The target was a PTS EIIB type-4 domain-containing protein from Bacilli.

Target sequence: MAIELIRIDDRLIHGQVVTTWVKQKGIEQILIINDSITNDPVQKSVFDMMAPQDVIVRTFGVEQFAEIYQKTAIKRKTLLLLTNPVDVETLLNGGVHFNYLNLGGMKFTSTRTRYTRAISLNEREKQALVNISNKGVKVSVQMIPSDKETHISELIEGEG

Starting minibinder sequence: MDPDSDDMNGLDFVKKIAKVNPDGKKSFEDLLAQFQPTFLATLKKLGFGEFSDEEVFRRTRRALRRLYRMYLKYRARNLQ

This is the structural model for those sequences.
Amino acid sequence: MAIELIRIDDRLIHGQVVTTWVKQKGIEQILIINDSITNDPVQKSVFDMMAPQDVIVRTFGVEQFAEIYQKTAIKRKTLLLLTNPVDVETLLNGGVHFNYLNLGGMKFTSTRTRYTRAISLNEREKQALVNISNKGVKVSVQMIPSDKETHISELIEGEG
Amino acid sequence: MDPDSDDMNGLDFVKKIAKVNPDGKKSFEDLLAQFQPTFLATLKKLGFGEFSDEEVFRRTRRALRRLYRMYLKYRARNLQ
Repeated sequence: MAIELIRIDDRLIHGQVVTTWVKQKGIEQILIINDSITNDPVQKSVFDMMAPQDVIVRTFGVEQFAEIYQKTAIKRKTLLLLTNPVDVETLLNGGVHFNYLNLGGMKFTSTRTRYTRAISLNEREKQALVNISNKGVKVSVQMIPSDKETHISELIEGEG
Repeated sequence: MDPDSDDMNGLDFVKKIAKVNPDGKKSFEDLLAQFQPTFLATLKKLGFGEFSDEEVFRRTRRALRRLYRMYLKYRARNLQ
């Protein structure tokens, strides 16, 4: 299967972080799946400008990508990059199949609860990750490939 | 649309160039001067502020030159 990794990082392409995953997975293209960005030609161009060397960056809407996935075989080794787990849940419910989800970064805001330095979530985002996990997807927190992998349940497990 | 197609990544912006340059009379340098402030503002909004102004200018020029070449192809096919 050509989709090698699905990653959540609300900064999308920044610093050396994406480059390490690109190298580790042999990624040939990054598909940014985001409704706001795909409808903004300037933002799309900025992300193309900031693409890692020798990697194609493209942008699609969430439902747009789910539709393409059903109709077209993806041949290049691909990283799907999203900004939030709600959109990932939408892909999963739209028939995009995956067994693993990397939660790379969700920055702190006043409406989010901090779980780690890299991971802050509001209740809707938390519930989306729970729903994704309950559908059999392994959800792992890991900023770069050399970091220790932490399962999402270790961060958000309830006392119930 | 085919996610593996090489030609579609910049098409939305190329159409934007075509709207501001329908007669093809604006040079690459004219278009650079017009769009560079927009790219700089968008880079700041998206949090790429760690790049110096010189690095941003260099990347913007490189990106717009690629888009300009695509625009010339688009114009030849569609605007005549």

All structures described here were predicted, and each outcome was calculated from the modelled interface rather than measured.

## Variant 1: P3I

P3I, in the binder's N-terminal loop, left predicted binding essentially unchanged and was not retained. Proline had rested against target F60, I68 and T72 and made a backbone hydrogen bond to target R58, whereas isoleucine only grazed R58. Binder N9 also lost its hydrogen bond to target D48. The contacts did not explain why these losses were tolerated.

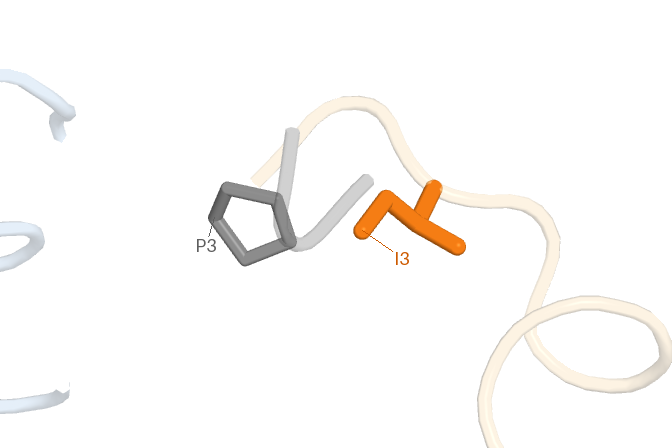
P3I, with the old binder laid onto the new pose, the old side chain gray and the new one orange; target residues, blue in close-ups, are too distant to appear here. Throughout, dashed lines are the polar contacts of just the one model drawn; only those that persist from model to model count as bonds in the text.

## Variant 2: D6S

The calculation was indifferent to D6S, in the same loop, so aspartate stayed. Serine gave up salt bridges to target R58 and R76. Binder D4 formed its own bridge to R76, however, which may have compensated.

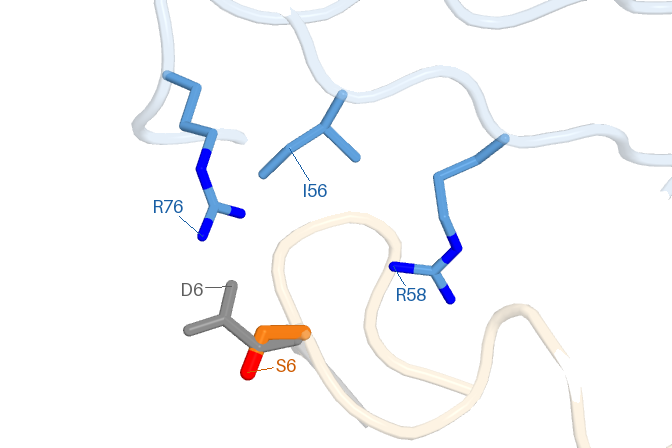
D6S beside target I56, R58 and R76.

## Variant 3: F13M

With F13M in helix 1, the binder was predicted to bind more tightly and became the running best. Phenylalanine had only brushed target P41, V42 and S45, while methionine settled against P41, perhaps because its flexible chain fitted the helix surface better. Elsewhere, binder P3 reached target I74, and binder R59 gained a hydrogen bond to the backbone of target M49.

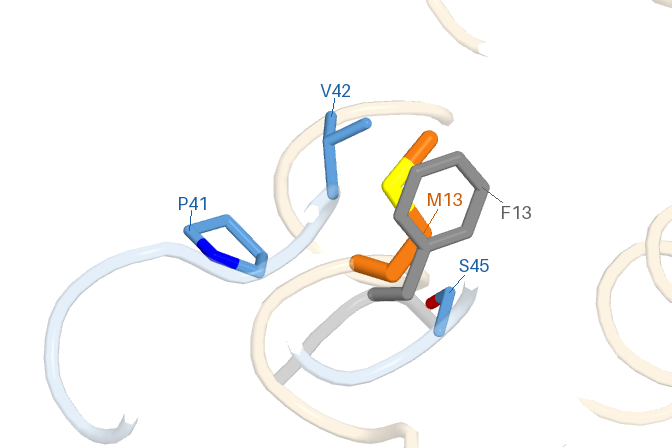
F13M with target P41, V42 and S45.

## Variant 4: L46Y

L46Y, in helix 2, was strongly disfavored. Leucine had covered target Q43, V46 and F47; tyrosine kept F47 but otherwise met target L12 and I37. Binder F39, T42 and F48 each lost a contact with the target helix, suggesting that the larger ring disturbed the surrounding packing.

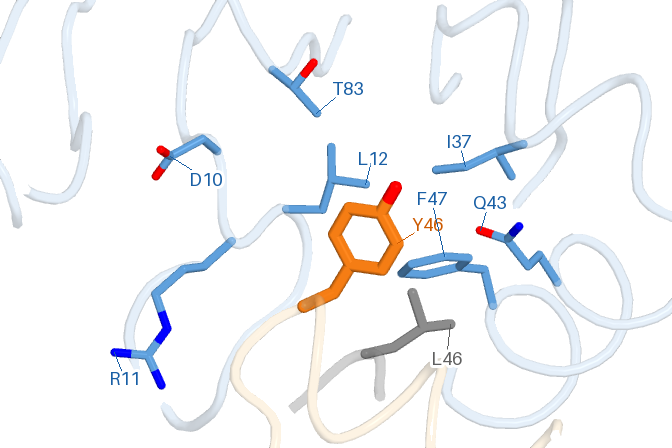
L46Y among target residues including L12, I37, Q43 and F47.

## Variant 5: L46E

The L46E variant was predicted to bind far more weakly than the running best. Glutamate hydrogen-bonded to target Q43 and still touched F47, but lost V46. The polar bond probably could not repay the cost of placing a charge against a hydrophobic surface.

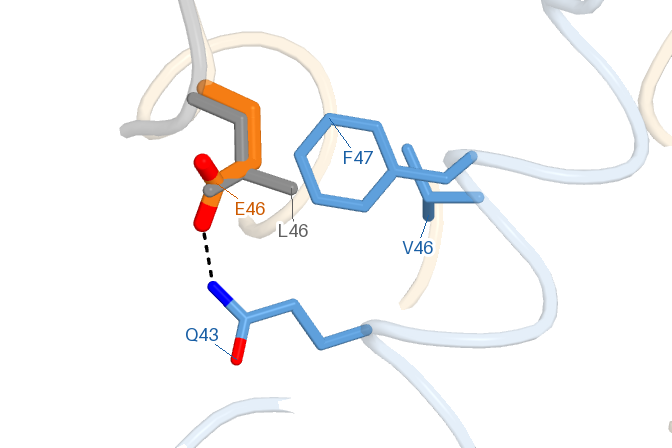
L46E with target Q43, V46 and F47.

## Variant 6: T60P

The calculation heavily disfavored T60P, in helix 3. Threonine had made only marginal contact with target M49, yet the variant could not be placed reliably on the target. Proline lacks the amide hydrogen needed for helical hydrogen bonding, so the likely damage was to the binder's own structure.

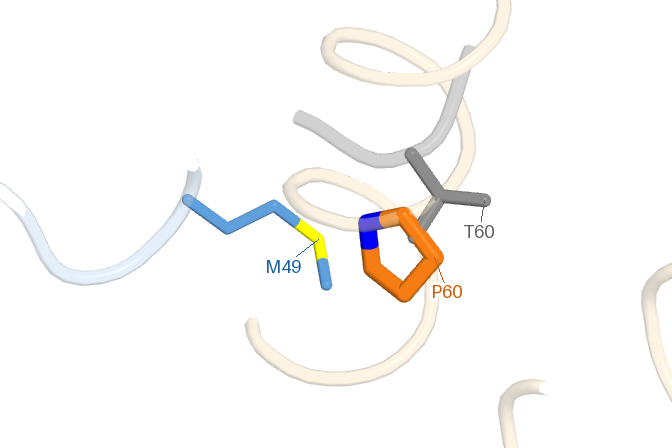
T60P shown with target M49.

## Variant 7: P3V

P3V weakened predicted binding. Valine preserved the loop's packing with target F60, I68 and I74 and made a backbone hydrogen bond to target R58, but lost T72, while binder M1 left target F60. Since isoleucine had earlier shed more contacts without penalty, these losses offered no clear explanation.

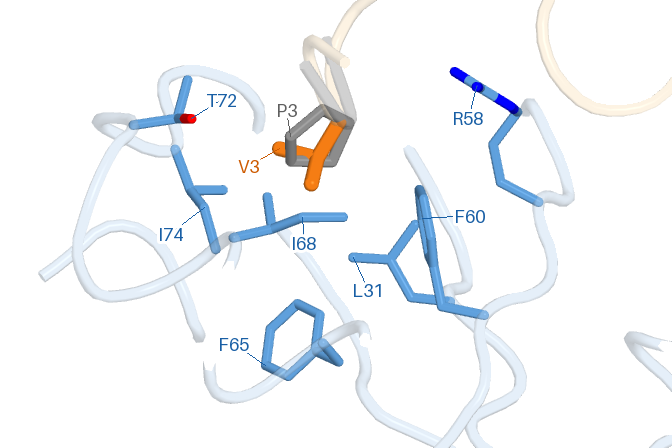
P3V among target residues including R58, F60, I68, T72 and I74.

## Variant 8: D4F

D4F, in the N-terminal loop, was favored and joined F13M in the running best. Aspartate had hydrogen-bonded to target Q29, K75 and R76. Phenylalanine instead lay against a largely hydrophobic patch formed by target L31, F60, I68, T72 and I74. Burying this surface presumably outweighed the change in polar contacts, along with the loss of contacts by binder M1, P3 and S5.

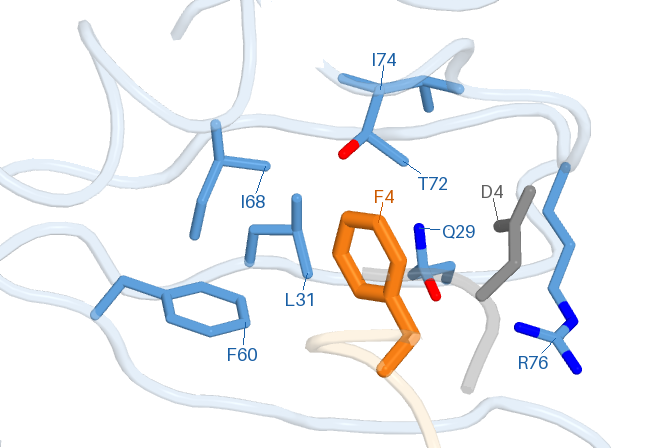
D4F, with the old binder laid onto the new pose, near target Q29, L31, F60, I68, T72, I74 and R76.

## Variant 9: A63I

Predicted binding was about the same with A63I, in helix 3, and the mutation was not kept. Alanine had touched only target M49, whereas isoleucine also reached S45 and D48. There appeared to be room for a larger side chain, but more contact brought no evident benefit.

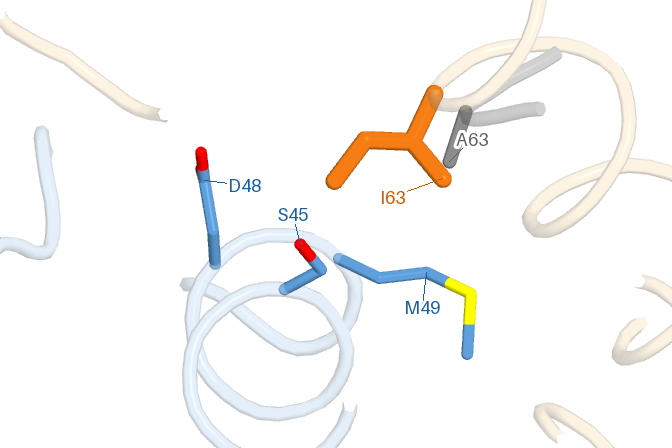
A63I beside target S45, D48 and M49.

## Variant 10: N9R

N9R, in the loop before helix 1, was neither favored nor disfavored, leaving the running best unchanged. Arginine replaced the hydrogen bond to target D48 with a salt bridge and leaned on target I56 instead of R58. Binder F39 lost contact with target M49, which may have offset any electrostatic gain.

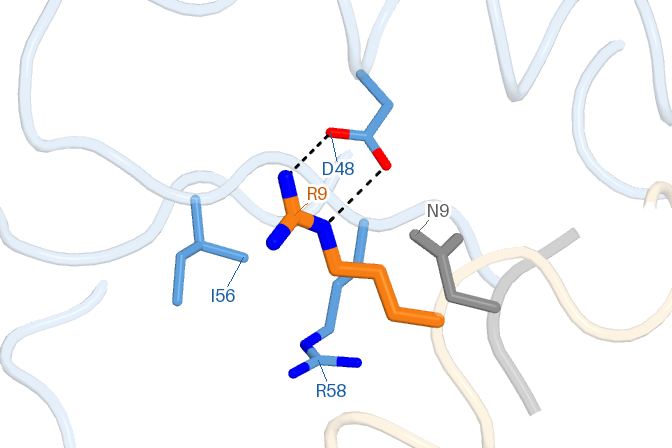
N9R with target D48, I56 and R58.

## Variant 11: R59F

Much weaker binding was predicted for R59F, in helix 3. Phenylalanine lay against target M49 and M50 but could not reproduce arginine's hydrogen bond to the M49 backbone, and binder F39 lost its hold on M49. Even beside two methionines, a hydrogen-bond donor seemed more useful than a ring.

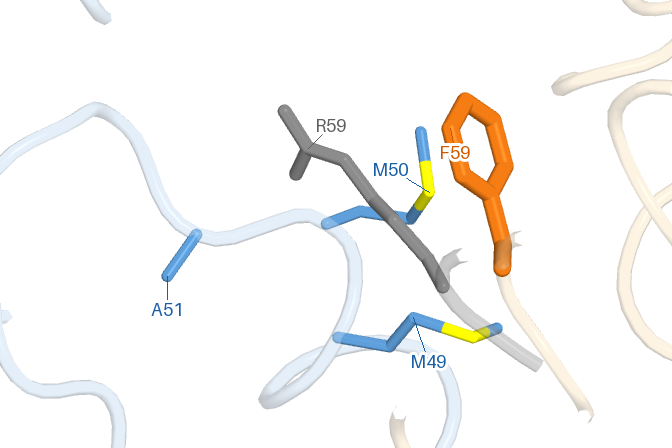
R59F near target M49, M50 and A51.

## Variant 12: T42W

T42W, in helix 2, was sharply disfavored by the calculation. Threonine had nestled among target V42, Q43 and V46, while tryptophan yielded no dependable model of the complex. The indole was probably too large for this close approach between helices.

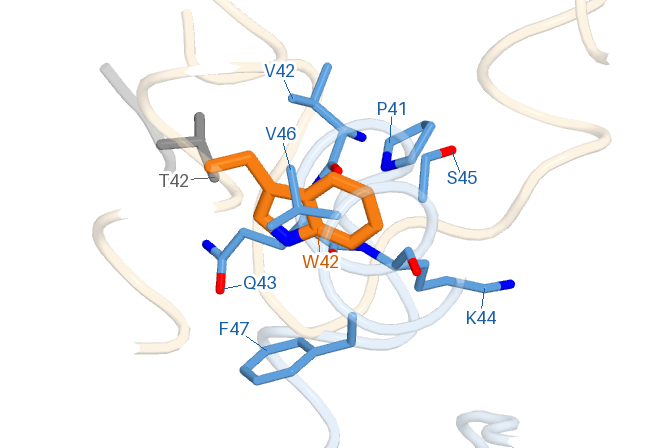
T42W laid onto the earlier design's pose, alongside target residues P41 to F47.

## Variant 13: L46M

With L46M, the binder was expected to bind more weakly. Methionine retained leucine's contacts with target V46 and F47 and also touched Q43, so the contacts alone did not account for the decline. The penalty was smaller than for tyrosine or glutamate, consistent with a site suited to a compact aliphatic side chain.

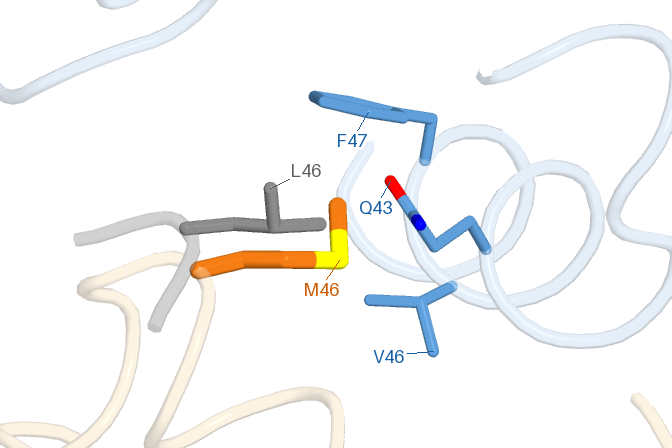
L46M with target Q43, V46 and F47.

## Variant 14: P3S

The calculation disfavored P3S. Serine merely skimmed target F60, I68 and T72, where proline had packed. Although the loop gained other contacts, binder D6 lost its salt bridge to target R58, and binder N9 its hydrogen bond to target D48. Proline may have helped organize this version of the loop, though the earlier tolerance of isoleucine argued against a strict requirement.

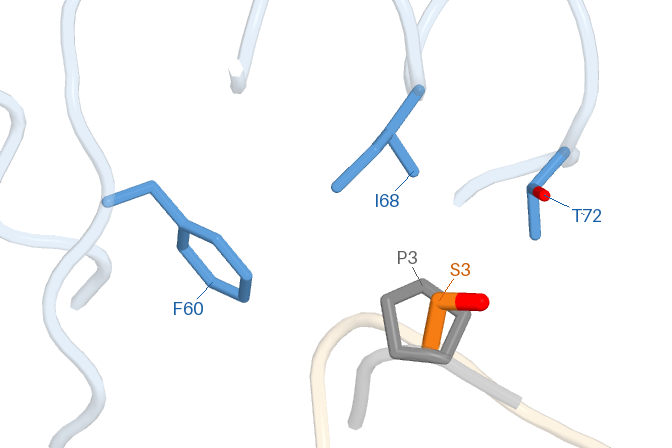
P3S beside target F60, I68 and T72.

## Variant 15: N9Y

N9Y lowered the predicted affinity. Tyrosine spread across target K44, D48, R58 and T59, with hydrogen bonds involving K44 and T59, but gave up asparagine's bond to D48. Binder P3 also left target F60. Because the tolerated arginine had kept a polar link to D48, that link may have mattered more than broad contact.

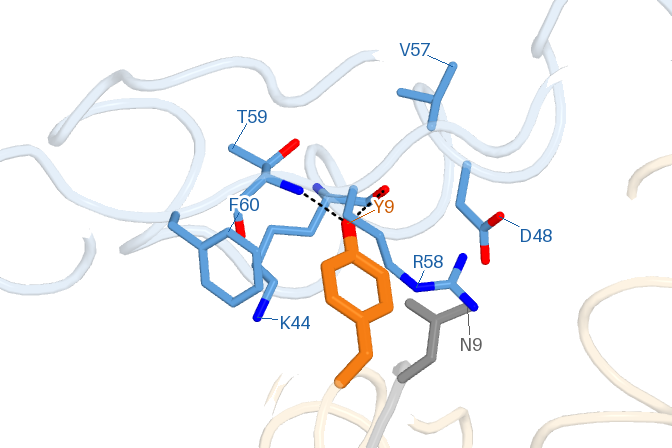
N9Y among target residues including K44, D48, R58 and T59.

## Variant 16: L43A

L43A, in helix 2, was predicted to tighten binding and was carried into the running best. Leucine had contacted target V46, M49 and M50, while alanine scarcely reached V46. In exchange, binder K16 gained packing with target V42, and binder R59 and T60 with target M49. Removing bulk plausibly allowed the neighboring helices to sit closer to the target.

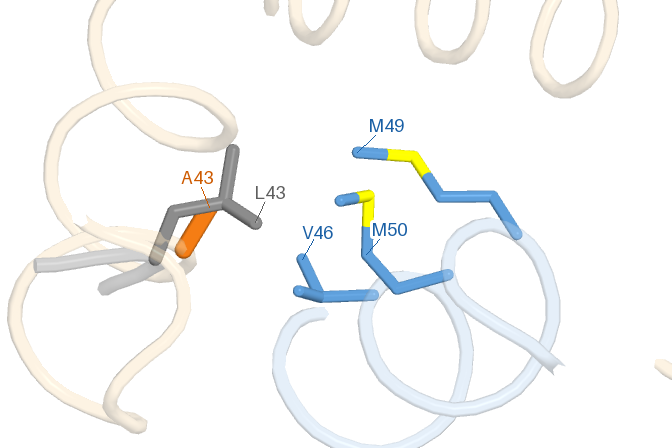
L43A with target V46, M49 and M50.

## Variant 17: D6N

The D6N variant was predicted to bind more weakly. The salt bridge to target R58 became a hydrogen bond, and binder F4 lost contact with target T72. As asparagine is nearly the same size as aspartate, the missing charge was the likeliest cause.

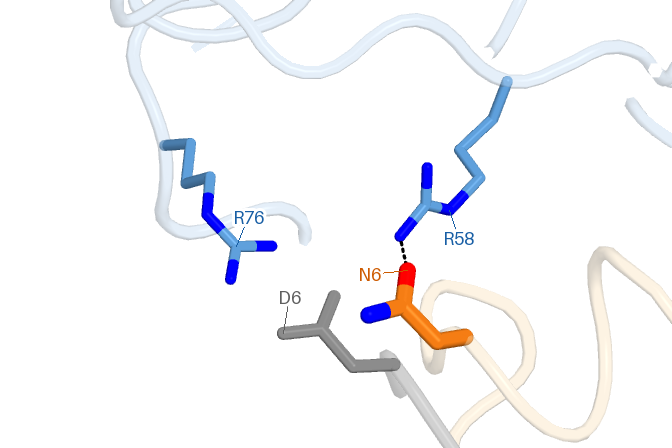
D6N near target R58 and R76.

## Variant 18: D6A

D6A was disfavored as well. Alanine lost the bridge to target R58 and formed no lasting contact of its own. Serine had been tolerated here while binder D4 could still pair with target R76, so the charge at position 6 may have become more important after D4F.

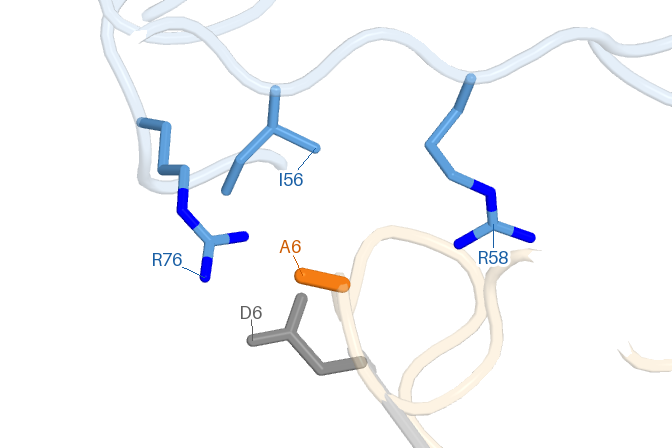
D6A with target I56, R58 and R76.

## The final design and the target's preferences

The best design overall combined F13M, D4F and L43A. It was predicted to bind far more tightly than the starting design, and its interface was modelled with confidence.

Final sequence: MDPFSDDMNGLDMVKKIAKVNPDGKKSFEDLLAQFQPTFLATAKKLGFGEFSDEEVFRRTRRALRRLYRMYLKYRARNLQ

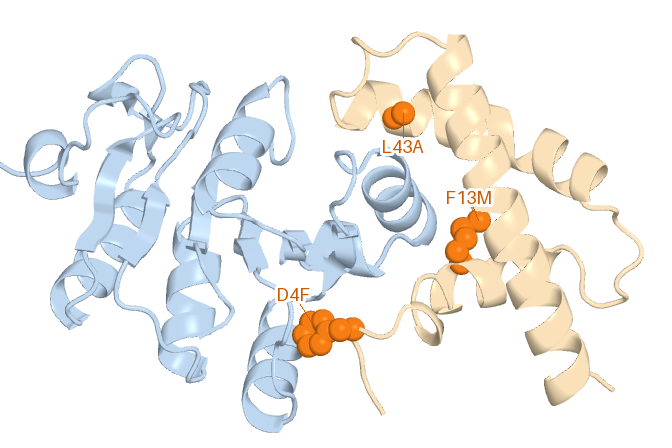
The final complex, with the target pale blue, the binder pale orange and the side chains changed by D4F, F13M and L43A as orange spheres.

The predictions favored a binder that covered two hydrophobic surfaces. The target helix from P41 to M50 was held by binder F39, T42, L46, F48 and F51, with M13 and K16 at one end and R59, T60 and A63 at the other. Fit appeared to count for more than bulk here: the calculation preferred flexible methionine at binder position 13, small side chains at 42 and 43, and leucine at 46. The second surface, around target L31, F60, I68 and I74, favored phenylalanine at binder position 4, and no replacement improved on proline at 3.

Around these surfaces, the predictions favored an acid at binder position 6 for target R58, a polar partner at 9 for target D48, and arginine at 59 to bond with the backbone of target M49. Binder D12 also paired with target K44, although it was never varied. The changes most worth avoiding, by the calculation, were large rings at binder positions 42, 46 or 59, a negative charge at 46, and proline within helix 3 at position 60.